Designing a minibinder against an anti-sigma regulatory factor

The target, from Embleya hyalina: MARRLLVGAMETAGVDREIAMEIGLALSEACANVVEHARGGPYSEYQIRAGITGDCCRVEIIDGGPGFPVERLRGLSAMAGPGAENGRGLMLIRAMTDHVQLSNHPRRGAVLRFEKTLRWRKDALVPVS

The starting binder, 63 residues long: MEEEKRKVRMEIELEAKEGKLSELTSKLAEFFSREKEEYGDDFPYFIIKEKGNTVLPTLPFRD

Predicted starting complex, target first:
């Protein structure tokens, strides 16, 4: 659901369809990663923030729970563990985006952030840089 | 029932081209209104911002 909303908003703004779909795929995997591994409670709310500055889209998924386990923050190998669902998801996000980072924020909890350079249609309603 | 277990709040921030804010807002409102009608109670809480100002939802858009 969030994927369709983000993709639709990006296409409406004038982002090239292929780029918007890649962002949507990355979003689905990022949400699954946060829900599975950020250890938020089953009744807690999580937040998706997407923003465009220049030709870069930045997306954050924020879970107000206790955060990611420390091992997951320390590098690429922290993303690939036994059981592999989170490892595959993070590899897909990395393949679809320019950058992905996991962090823990003192007040906001677990944060997964990814960034992708946009390609614009000629009828874009958002400024290109 | 996974949607009801974890609520999601969605925020999207865009900046419209000069003179295009009304067109951008109208097209986004039409899109999100159609999606909300299709999904009903499963539709996430969302906001659209432009230059830091909330431009959606100001009202349920039905037009």
């Amino acid at each position: 659901m969030a994927r369709r909303l983000l993709v639709g908003a990006m296409e409406t703004a004038g982002v090239d369809r292929e780029i918007a779909m890649e962002i949507g795929l990355a979003l689905s995997e990022a949400c699954a990663n946060v829900v599975e591994h950020a250890r938020g409670g089953p009744y807690s709310e999580y937040q998706i923030r997407a923003g465009i500055t220049g030709d870069c889209c930045r997306v954050e998924i924020i879970d107000g729970g206790p955060g990611f386990p420390v091992e997951r923050l320390r590098g690429l190998s922290a993303m690939a563990g036994p059981g592999a669902e989170n490892g595959r998801g993070l590899m897909l996000i990395r393949a679809m985006t320019d950058h992905v980072q996991l962090s823990n924020h003192p007040r906001r909890g677990a944060v997964l952030r990814f960034e992708k350079t946009l390609r614009w249609r000629k009828d874009a309603l958002v400024p290109v840089s | 029932m996974e949607e009801e277990k974890r609520k999601v709040r969605m925020e999207i921030e865009l900046e419209a081209k000069e003179g295009k804010l009304s067109e951008l807002t109208s097209k986004l409102a039409e899109f999100f209104s159609r999606e909300k009608e299709e999904y009903g109670d499963d539709f996430p809480y969302f906001i659209i911002k432009e230059k830091g100002n909330t431009v959606l939802p100001t009202l349920p858009f039905r037009d």

The binder's first strand pairs with the target's edge strand around Y46 to I52. Its helix lies against the target's first helix, around R4 to A13, and a loop meets the target's tail at A124 to P127. Structures and binding effects here are a model's educated guesses, and none is measured.

Each round is compared with the baseline, the best design so far. Residues belong to the binder unless marked as the target's.

1. What do E13Q and E35Q do? Prediction: they are harmless, and the baseline stays. Q13 keeps the backbone hydrogen bonds to target A50 and I52. Q35 loses the salt bridge to target R4 but still touches target L5, suggesting that this charge pair is dispensable.

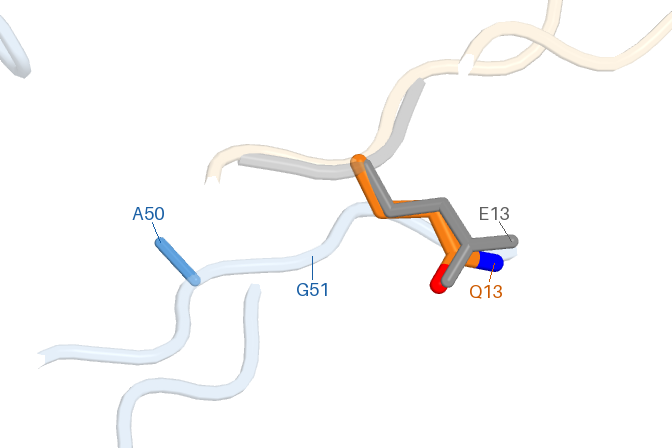
E13Q near target A50 and G51, with the old side chain gray, the new one orange and target residues blue. Only one of the repeated predictions is pictured each time, with dashes for its possible hydrogen bonds; the text counts only contacts that most of the models share.

2. How about R9G with E15V? Prediction: the binder is less likely to bind, by the model. R9 pairs with the target strand and forms a salt bridge to target E45, while E15 touches target P127. The variant cannot be placed reliably, so its contacts are unknown. Flexible glycine may unsettle the strand.

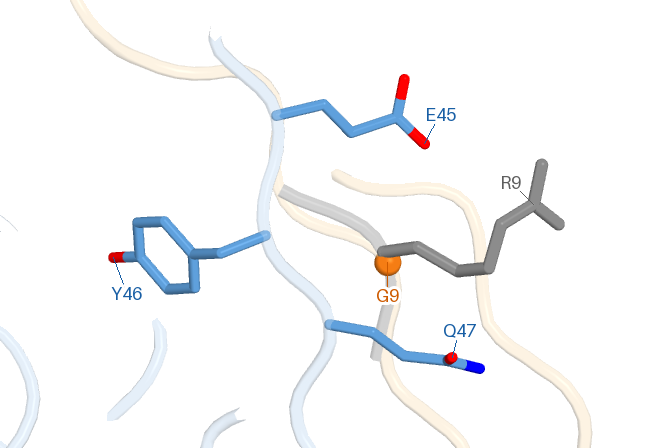
R9G beside target E45, Y46 and Q47.

3. What follows from R6S and V8F? Prediction: affinity is higher, and this becomes the baseline. S6 gives up arginine's hydrogen bonds and its salt bridge to target D63. F8 keeps valine's contacts with target Y46 and I48 and also reaches target M1 and A2. Fuller packing may help, though neither substitution is tested alone.

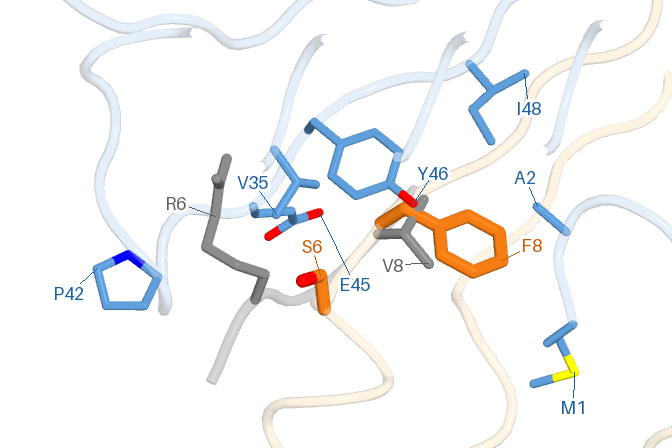
R6S and V8F with target M1, A2, V35, P42, E45, Y46 and I48.

4. And E11T with D63N? Prediction: the pair is helpful and is carried forward. T11 retains the backbone bonds to target I48 and A50, and neighboring I12 and E15 gain contacts along that strand. Threonine's preference for strands may contribute. Position 63 makes no steady target contact before or after.

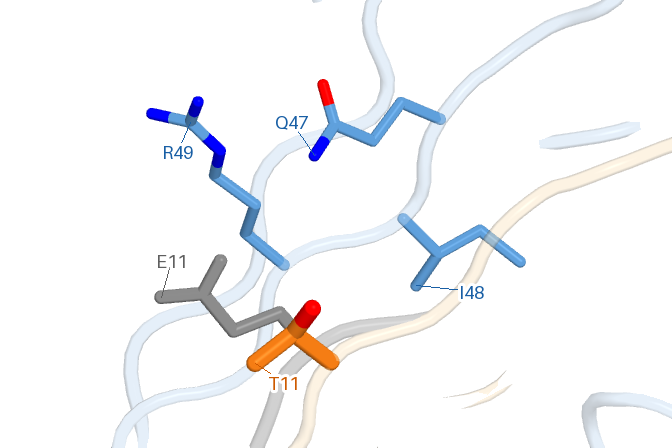
E11T beside target Q47, I48 and R49.

5. What happens with A16S and F43W? Prediction: binding is weaker. Either residue at 16 only grazes the target's tail. F43 rests against target M1 and L5, whereas W43 has no lasting contact, perhaps because the larger ring does not fit.

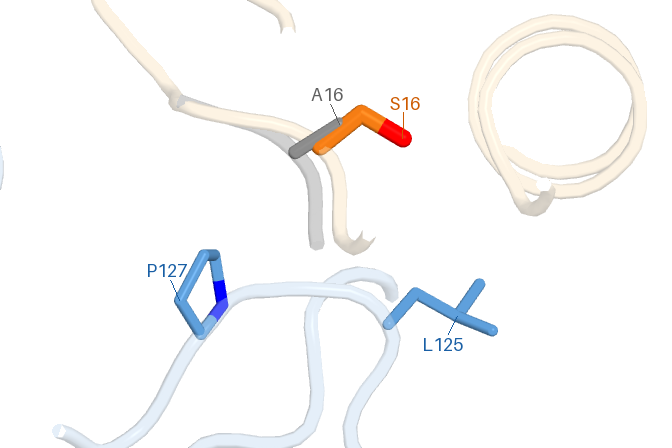
A16S near target L125 and P127.

6. Where do K20Y and F32L lead? Prediction: affinity is much lower. Y20 touches target L125 as lysine does, but L32 loses phenylalanine's contact with target L5. The smaller side chain may leave a gap between the helices.

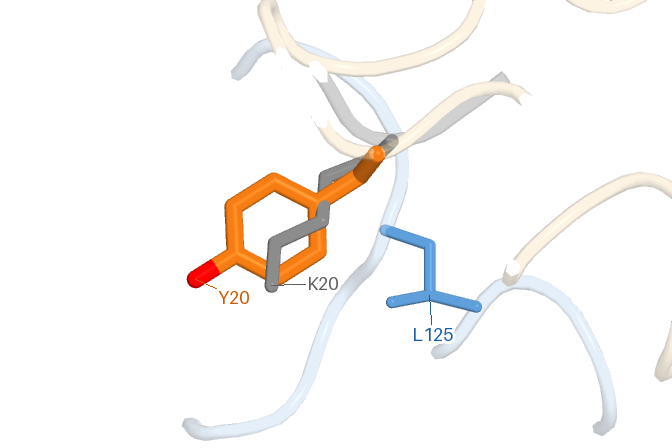
K20Y beside target L125.

7. What about E35D and Y39N? Prediction: they are harmful. D35 keeps the salt bridge to target R4. N39 also touches that arginine but lacks tyrosine's contact with target M1, and E38 loses its own salt bridge to target R4. Shorter side chains may cover this end of the helix less well.

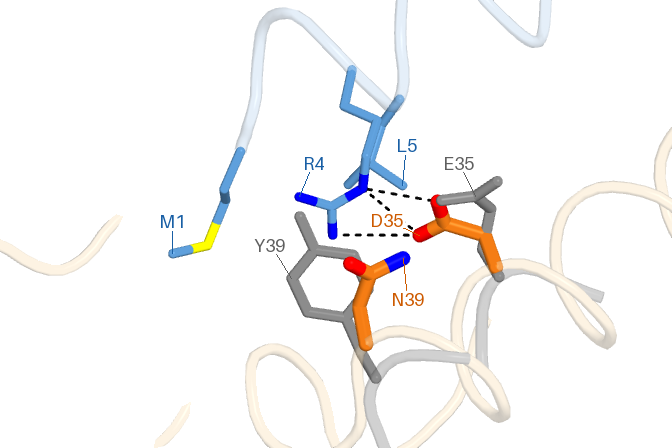
E35D and Y39N with target M1, R4 and L5.

8. How do M10V and F43Y fare? Prediction: the design is far less likely to bind, by the model. V10 keeps target A2 and I48 but trades target L6 for L5. Y43, like W43, loses hold of target M1 and L5, suggesting a spot that suits plain phenylalanine, although M10V may share the cost.

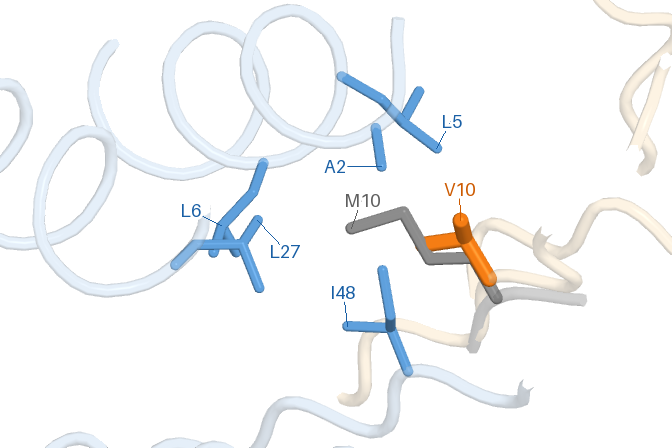
M10V among target A2, L5, L6, L27 and I48.

9. What comes of E13I and K20I? Prediction: binding is much weaker. I13 preserves the backbone pairing, and I20 adds target V126 to its contact with target L125, though nearby K17 loses a hydrogen bond to target A124. These contacts leave the size of the drop unexplained.

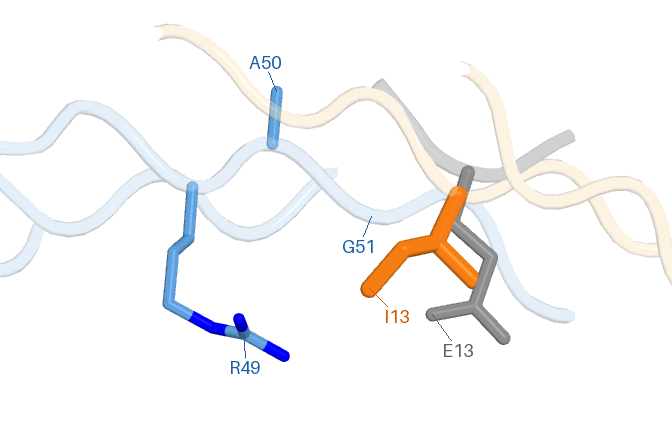
E13I beside target R49, A50 and G51.

10. What is the effect of R9K and E35M? Prediction: affinity is lower. K9 keeps the strand pairing and touches target E45. M35 lies against target R4 and L5 without a salt bridge. Round 1 tolerates losing that bridge, so its absence is an incomplete explanation.

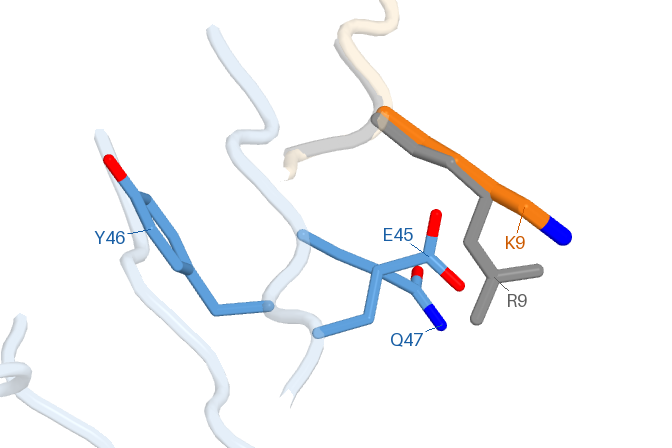
R9K beside target E45, Y46 and Q47.

11. What do K7L, R9L and L14F bring? Prediction: binding is stronger, and all three enter the baseline. L7 and L9 preserve the backbone bonds to the target strand. L14 touches only target I52, while F14 also reaches target A9, A13 and V126. The ring plausibly fills a hydrophobic space where helix, strand and tail meet, but its share of the gain is not isolated.

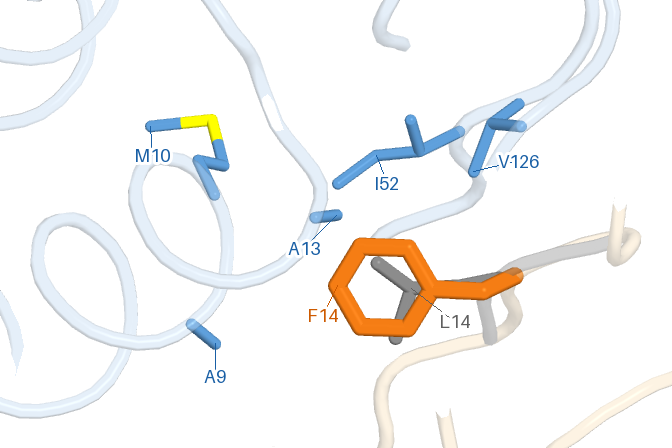
L14F among target A9, M10, A13, I52 and V126.

12. How does the binder take F8V and Y39L? Prediction: affinity is essentially unchanged, so the baseline stands. V8 loses the ring's contact with target C31 but holds target Y46 and I48. L39 still covers target M1 and R4 without tyrosine's hydrogen bond, suggesting that coverage matters more than the bond.

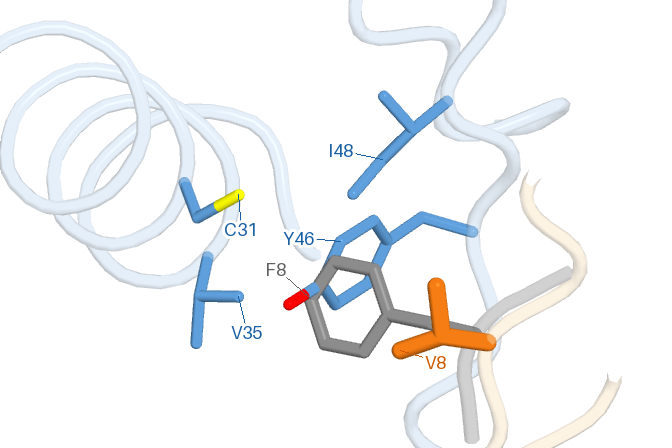
F8V with target C31, V35, Y46 and I48.

13. And F8V with K27R? Prediction: this pair is harmless, and the baseline is kept. V8 again contacts target Y46 and I48, while either residue at 27 merely brushes target T12 and L125. In this background, position 8 apparently does not need a ring.

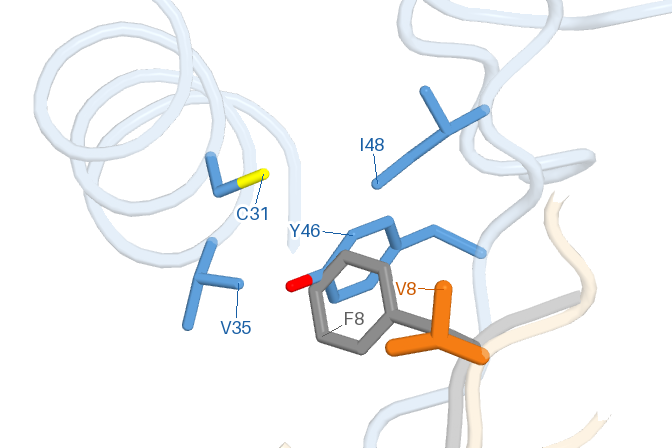
F8V beside target C31, V35, Y46 and I48.

14. What do L7R and A16Q change? Prediction: they are very harmful. R7 gains a salt bridge to target E45 but loses the backbone bond to target Y46, and Q16 loses alanine's faint touch on the tail. The new charge pair may come at the expense of strand pairing.

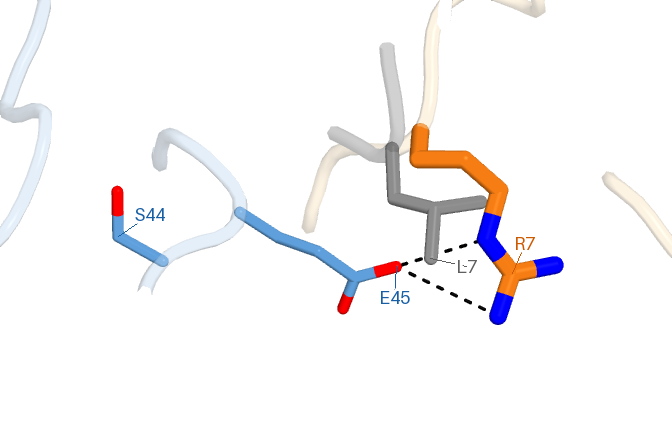
L7R near target S44 and E45.

15. What happens with E13L and I47V? Prediction: affinity falls sharply. L13 keeps its backbone bonds, and position 47, on the binder's second strand, has no steady target contact either way. Farther off, L7 loses its backbone bond to target Y46 and K5 gains contacts, hinting that the strand's beginning shifts.

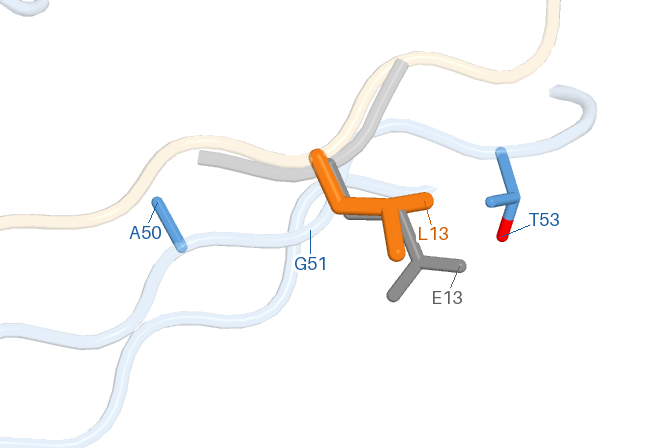
E13L near target A50, G51 and T53.

16. How about S6N and E13R? Prediction: binding is far weaker. R13 pairs as glutamate does. N6 replaces serine's packing on target Y46 with backbone bonds to target S44 and Y46, while L7 loses its bond there and F8 leaves target C31 and I48. The strand may have slipped out of alignment.

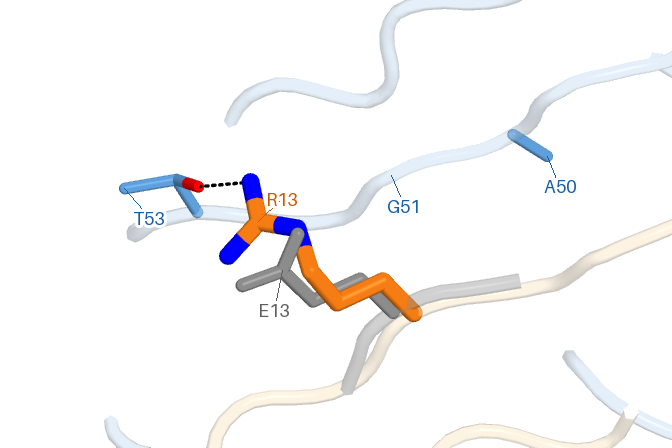
E13R near target A50, G51 and T53.

17. What follows from L28Q, Y39E and R62Y? Prediction: the binder is less likely to bind, by the model. Q28 hydrogen-bonds to the backbone of target A9 but loses leucine's contact with target T12. E39 swaps a hydrogen bond to target R4 for a salt bridge, and position 62 still only skims target M1. Polar groups may be poor replacements for packing here.

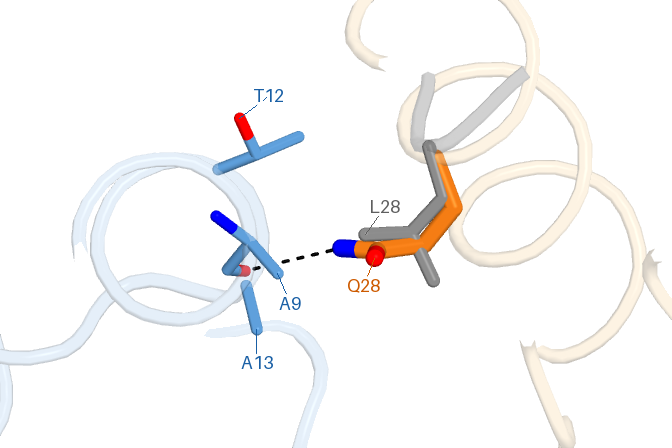
L28Q beside target A9, T12 and A13.

18. What about L28I and N63Q? Prediction: affinity is lower. I28 still meets target A9 and T12, and Q63 keeps the hydrogen bonds that N63 now makes to the backbone of target M1 and A2. However, F31 loses target L5 and F32 loses target A9, so isoleucine's branching may disturb the fit between the helices.

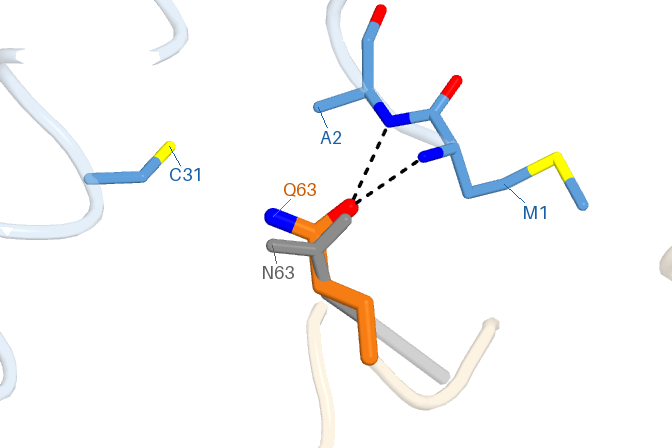
N63Q near target M1, A2 and C31.

The best design comes from round 11 and carries R6S, K7L, V8F, R9L, E11T, L14F and D63N. Its predicted binding is far stronger than the starting binder's, and its interface is modelled with confidence.

Its sequence: MEEEKSLFLMTIEFEAKEGKLSELTSKLAEFFSREKEEYGDDFPYFIIKEKGNTVLPTLPFRN

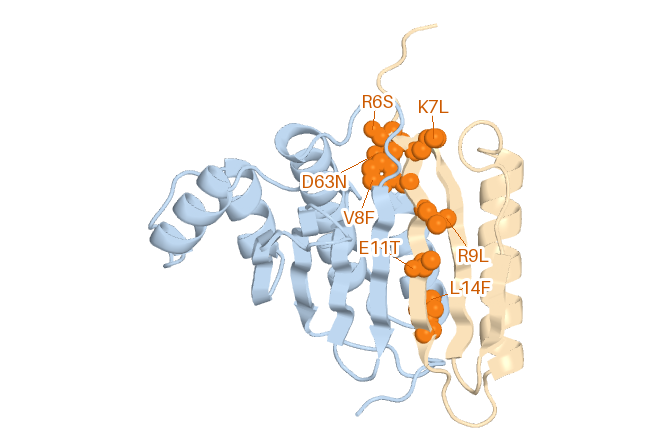
The final complex, target in pale blue and binder in pale orange, with side chains that differ from the start as orange spheres.

What does this target want? The predictions favor a strand at positions 7 to 13 paired with target Y46 to I52, with hydrophobic side chains facing the target: phenylalanine or valine at 8, methionine at 10, isoleucine at 12 and phenylalanine at 14. They favor L28, F31, F32 and F43 against the target's first helix, tyrosine or leucine at 39, and K17, K20 and L24 along its tail. Salt bridges appear less important than packing and strand alignment.

Because substitutions come in groups, the cautions are inferences. The predictions favor keeping glutamate or glutamine at 13, since every variant with isoleucine, leucine or arginine there fares far worse. They also argue against glycine in the strand, shrinking F32, enlarging F43, replacing L28, and trading backbone pairing for a salt bridge.